# A helical minibinder against a bacterial ferredoxin

The binder covers a largely acidic surface of the ferredoxin subunit of bacterial 3-phenylpropionate/cinnamic acid dioxygenase. Among the carboxylates lie an arginine, a tryptophan and a loop bearing proline, leucine and histidine. The 73-residue binder meets this surface with its second and third helices.

Target sequence: MLRACTVDELPPGESVRIAGPEPIAVFNADGELYAIGDTCSHQDASLADGWLEGCFVECPLHAALFDLRTGLPSCLPAKEAVRTYEVRVEAGVIYVLAEAAGRAEDAA

Starting binder: SYLARKLEKYLNKMLEYLRQGDLKRREEAYKKYHFYKDLFAASSPSERRRFREENRELFDEIRREHRKAIARQ

Predicted complex (target, then binder):
Amino acid sequence: MLRACTVDELPPGESVRIAGPEPIAVFNADGELYAIGDTCSHQDASLADGWLEGCFVECPLHAALFDLRTGLPSCLPAKEAVRTYEVRVEAGVIYVLAEAAGRAEDAA
Amino acid sequence: SYLARKLEKYLNKMLEYLRQGDLKRREEAYKKYHFYKDLFAASSPSERRRFREENRELFDEIRREHRKAIARQ
């Protein structure tokens, strides 16, 4: 598990980035926590820098919205999905499970 | 604060370059913004929230100009 931050450090509407070889963006969308791959799938933009709106984040360099629940882009032009990660809260600390959680990269 | 001023500087540069249609320089400004934002992530939640609130109109304007610029490409 990767440590993101405490719950108090990530209020609704905020995001945090877990650095690393595969960086992860964690979002508090209206009280619900989501974690997705931080790199916009087509270019080196950080989704943690994007605009959070509902369960979607807009890439700061493109007009691509990513669904936080699935990692899939929700509008054209089509972009590849980003990974989704399971989020856990233990003792007031937000953790992300770094194993692939839901996208079909292994199903191909 | 120092980090907040750096963030504001590069947000304003992003907006200016978007308005000029200079997407290369906009991307360069974004990368500097991102660098300082990673440092700013260590700030308290209240300080981060205040920065976001104080710059909400700037963020909204950047988003609008971003969408215009992308639509023209």

All structures, and all verdicts on whether a change helps binding, are computed rather than measured. Each round alters the running best and is compared with it. Target residues are always marked as such; the rest belong to the binder.

## The leucine-histidine loop and nearby acids

Round 1 changes Tyr33 to Asn and Ile70 to Leu, and the variant is predicted to bind more weakly. Tyr33, on helix 2, only grazes target Asp49, and Asn makes no lasting contact. On helix 3, Leu70 rests against target His62 and Ala63 just as Ile does. The contacts offer no clear explanation, and neither change can be blamed alone.

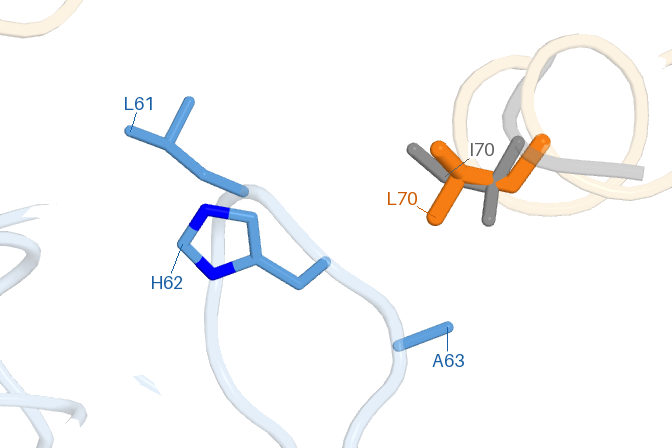
Ile70 to Leu, with the old side chain in gray, the new one in orange, and target Leu61, His62 and Ala63 in blue. In every panel, a dashed line is a polar contact in that particular model; the text counts only contacts that most of the models share.

In round 2, Arg63 to Val ranks far lower. From helix 3, the arginine lies against target Trp51 and forms salt bridges with target Glu53 and Glu58. The variant cannot be placed reliably on the target, plausibly because valine has neither the reach nor the charge for this job.

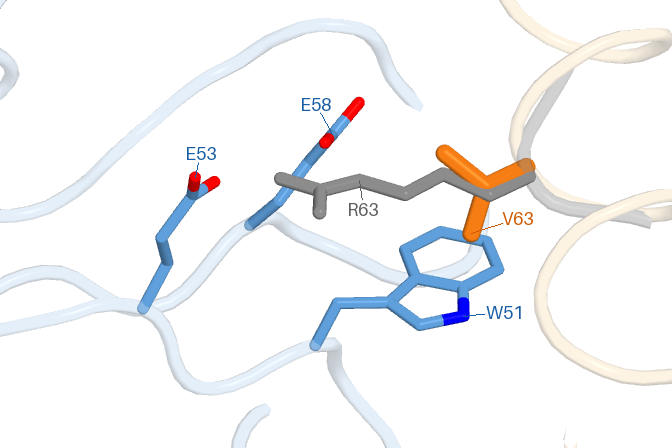
Arg63 to Val, laid onto the earlier design's pose beside target Trp51, Glu53 and Glu58.

Round 3, Tyr30 to Met, is strongly disfavored by the calculation. This helix 2 tyrosine nestles among target Ala45, Asp49, Pro60 and Leu61, hydrogen bonding to target Asp49 and the backbone of target Ser46. No dependable complex emerges with methionine, which suggests that a flexible hydrophobic chain cannot replace a ring tipped with a hydroxyl.

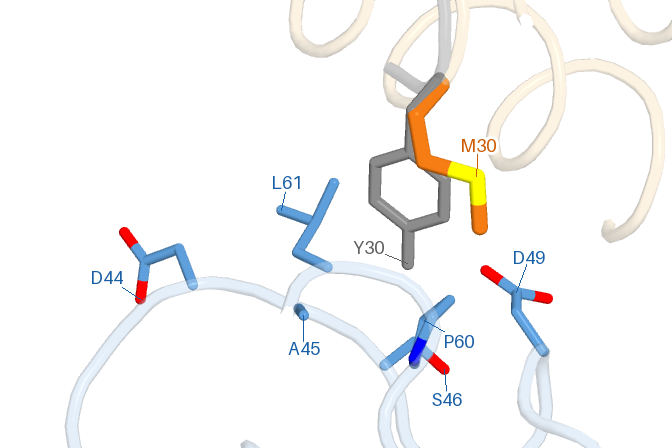
Tyr30 to Met, superimposed on the earlier pose among target Ala45, Ser46, Asp49, Pro60 and Leu61.

## The charged pair facing helix 2

With Asp38 to Glu in round 4, the design is predicted to bind more tightly. Both acids form a salt bridge with target Arg17, but glutamate also packs against it. The extra methylene probably lets the side chains meet more comfortably. This variant becomes the running best.

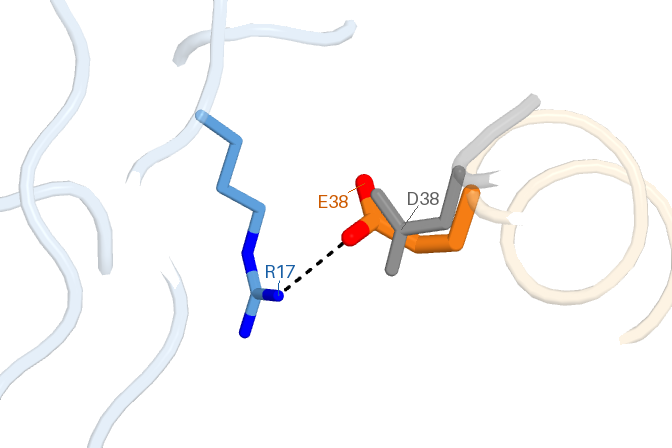
Asp38 to Glu beside target Arg17.

Round 5 combines Lys37 to Glu with Glu38 to Lys and ranks lower. Lys37 pairs with target Asp49 and hydrogen bonds to the backbone of target Ala48. Glu37 instead finds target Arg17, but sits near the like charge of target Asp49, while Lys38 hardly reaches target Arg17. His34 also loses its hydrogen bond to target Asp49, although new salt bridges form elsewhere. The swap preserves net charge, so the placement of the charges appears to matter.

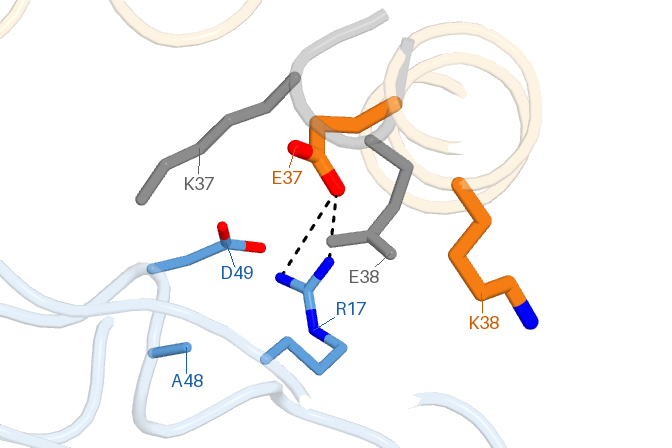
Lys37 to Glu and Glu38 to Lys, with target Arg17, Ala48 and Asp49.

## Packing positions along both helices

Round 6 takes Ile70 to Tyr, giving what is expected to be a weaker binder. Tyrosine keeps the packing with target His62 and Ala63, and adds both packing and a backbone hydrogen bond at target Leu61. These gains do not explain the result: more contact need not mean a better design.

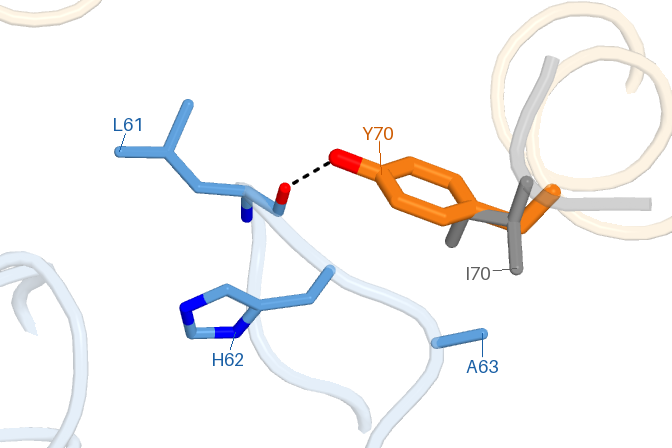
Ile70 to Tyr against target Leu61, His62 and Ala63.

The calculation strongly disfavors Arg63 to Leu in round 7. As with valine, no trustworthy binding arrangement is found. Leucine is longer but still cannot pair with target Glu53 and Glu58, so hydrophobic bulk beside target Trp51 seems insufficient.

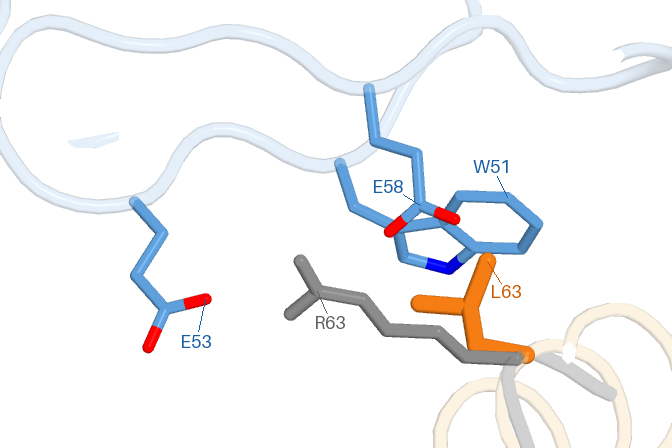
Arg63 to Leu, overlaid on the earlier pose with target Trp51, Glu53 and Glu58.

Tyr33 to Phe, in round 8, ranks higher. Tyrosine only brushes target Asp49, and phenylalanine has no persistent target contact, so the contacts leave the gain unexplained. Dropping the hydroxyl while keeping the ring may act through the binder's own structure. Phe33 joins Glu38 in the running best.

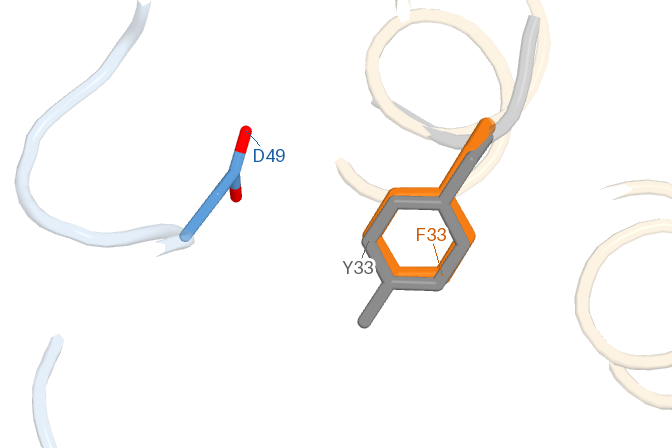
Tyr33 to Phe near target Asp49.

## Helix 3 across the glutamates and the tryptophan

Round 9 changes Arg52 to Val, and predicted binding is much weaker. Arg52 lies along target Glu14 and forms a salt bridge with it, whereas valine holds on to nothing. Farther along the helix, Phe59 and Ile62 lose contacts with target Trp51, so the salt bridge may help seat helix 3 as a whole.

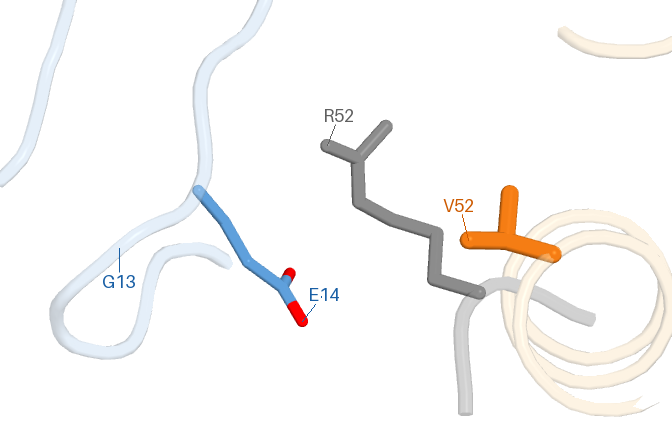
Arg52 to Val beside target Gly13 and Glu14.

Round 10 pairs Lys37 to Ile with Arg63 to Gln and ranks far lower. Ile37 gives up the hydrogen bond to target Ala48 and the salt bridge to target Asp49. Gln63 still rests on target Trp51, but offers target Glu53 and Glu58 neutral hydrogen bonds in place of salt bridges. Removing positive charges opposite an acidic surface is the likely cost, though the share of each change is unknown.

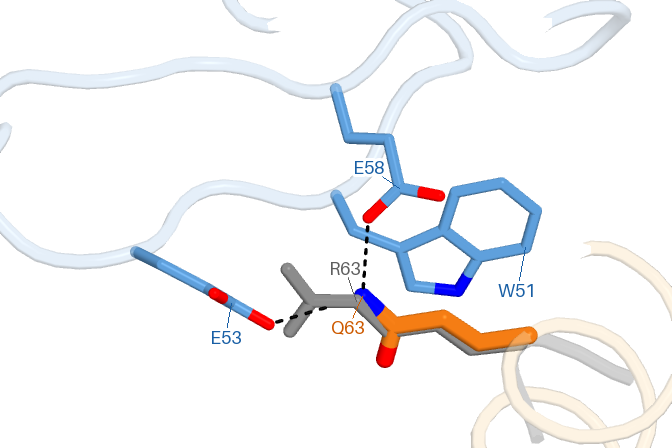
Arg63 to Gln with target Trp51, Glu53 and Glu58.

In round 11, Arg52 to Glu and Phe59 to Lys together are expected to make a much weaker binder. Glu52 loses contact with target Glu14, whose charge it now shares. The backbone of Phe59 hydrogen bonds to target Trp51, which Lys59 here only skims. Round 9 makes the loss of Arg52 a reasonable suspect, but this pair does not isolate it.

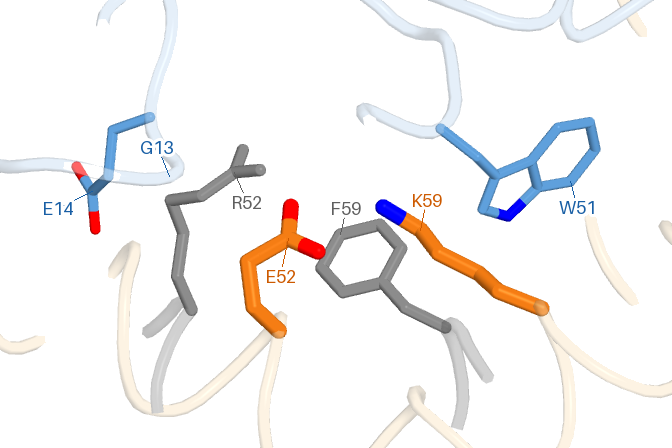
Arg52 to Glu and Phe59 to Lys, with target Gly13, Glu14 and Trp51.

His66 to Val, in round 12, is predicted to bind far more weakly. The histidine fits against target Trp51, Leu61 and His62, and hydrogen bonds to target Glu58 and the backbone of target His62. Valine touches target Trp51 and Ala63 without any hydrogen bond, and Glu27, Phe59 and Ile70 lose contacts too. The site seems to suit a ring that is both flat and polar.

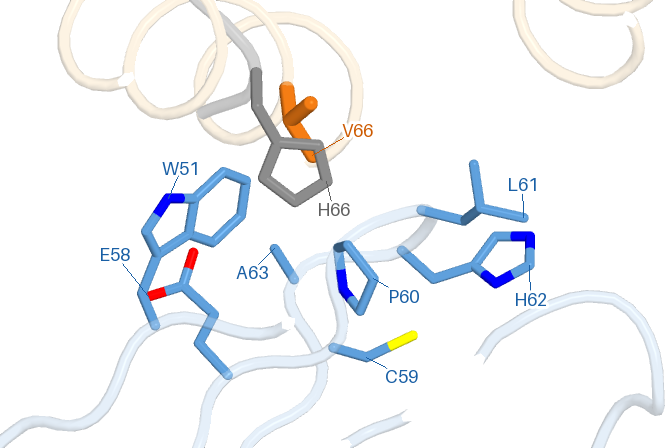
His66 to Val among target Trp51, Glu58, Leu61, His62 and Ala63.

Round 13 brings Arg26 to Tyr and Phe59 to Lys, a combination favored by the calculation. On helix 2, Tyr26 keeps the arginine's packing against target Leu61, while the hydrogen bond moves from that residue's backbone to the backbone of target Pro60. Lys59 retains its backbone hydrogen bond to target Trp51, packs against that residue and adds a hydrogen bond to the backbone of target Gly50. Arg48 also gains a salt bridge with target Glu9.

Both changes enter the running best, and neither can take sole credit. Lys59 engages more fully than in round 11, a reminder that a residue's contacts depend on the sequence around it.

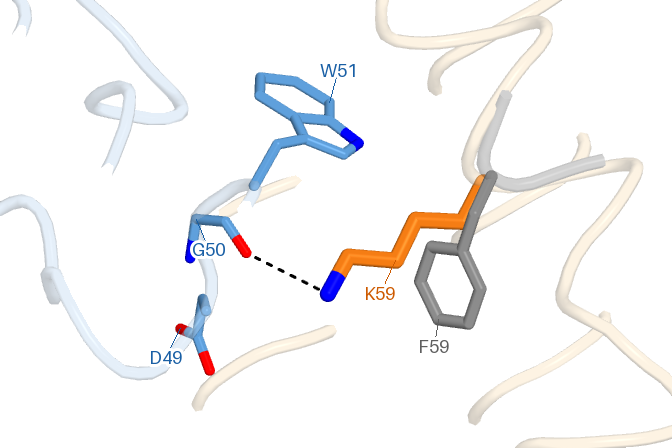
Phe59 to Lys beside target Asp49, Gly50 and Trp51.

## The rim and the middle of the site

Round 14, Glu38 to Trp, ranks far lower. Tryptophan spreads over target Arg17, Ala19 and Pro23 but forfeits the salt bridge to the arginine, and Lys37 loses its hydrogen bond to target Ala48. Broader packing apparently cannot make up for the charge pair.

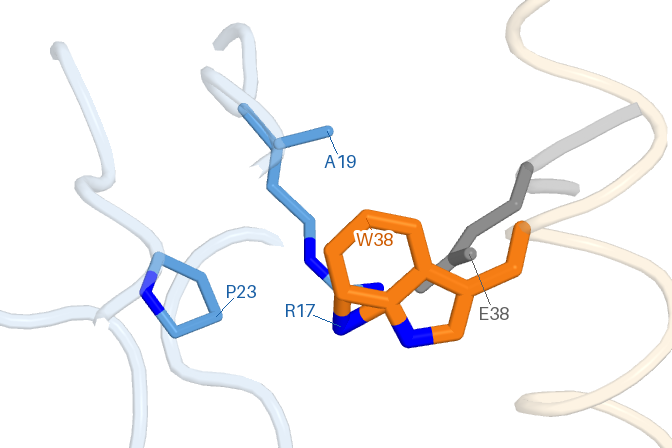
Glu38 to Trp against target Arg17, Ala19 and Pro23.

Pro45 to Ala leaves predicted binding about the same in round 15. Early in helix 3, proline leans on target Glu9, which alanine scarcely meets, so this packing seems to contribute little. The running best keeps Pro45.

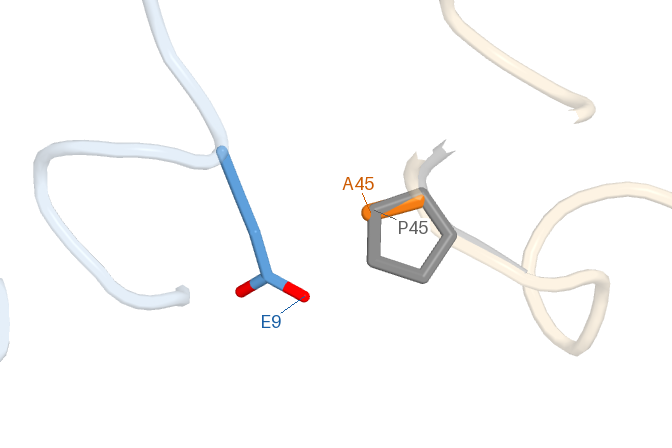
Pro45 to Ala near target Glu9.

Round 16 changes Tyr30 to Lys and Lys37 to Val, and the calculation strongly disfavors the pair. The variant has no reliable docked structure. It lacks both the tyrosine's ring and hydroxyl and the charge at position 37 that pairs with target Asp49. The result agrees with round 3, although the two effects cannot be separated.

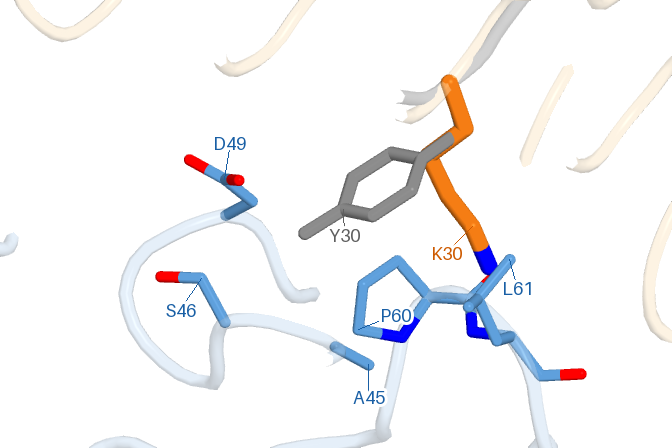
Tyr30 to Lys, placed on the earlier pose with target Ala45, Ser46, Asp49, Pro60 and Leu61.

## The whole interface

The best design overall is that of round 13, carrying Arg26 to Tyr, Tyr33 to Phe, Asp38 to Glu and Phe59 to Lys. It is predicted to bind far more tightly than the start, and its interface is modelled with confidence.

Final binder: SYLARKLEKYLNKMLEYLRQGDLKRYEEAYKKFHFYKELFAASSPSERRRFREENRELKDEIRREHRKAIARQ

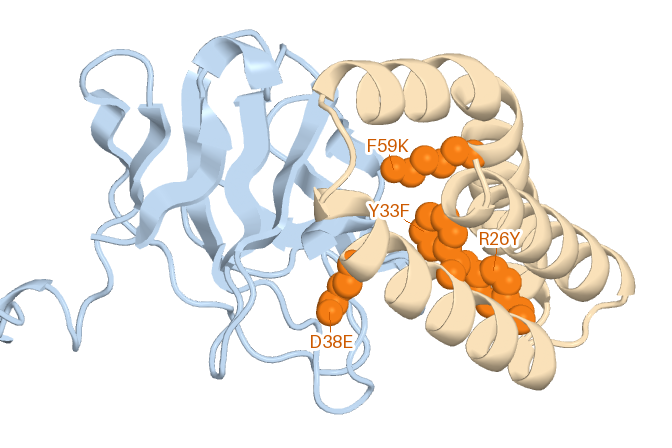
The final complex, with the target in pale blue, the binder in pale orange and the side chains that differ from the start as orange spheres.

The predictions favor polar rings that both pack and hydrogen bond around target Pro60 and Leu61: tyrosine at binder position 30 and histidine at 66. They also favor long, individually matched charges, with Lys37 facing target Asp49, Arg52 facing target Glu14, Arg63 crossing target Trp51 to target Glu53 and Glu58, and Glu38 facing target Arg17. Phenylalanine is preferred over tyrosine at 33, as is isoleucine over tyrosine at 70. Tyr26 and Lys59 are favored as a pair, while position 45 accepts proline or alanine.

The calculation disfavors swapping the charges on helix 2, and it strongly disfavors trading the matched charges or polar rings for hydrophobic side chains, even one that covers more of the target.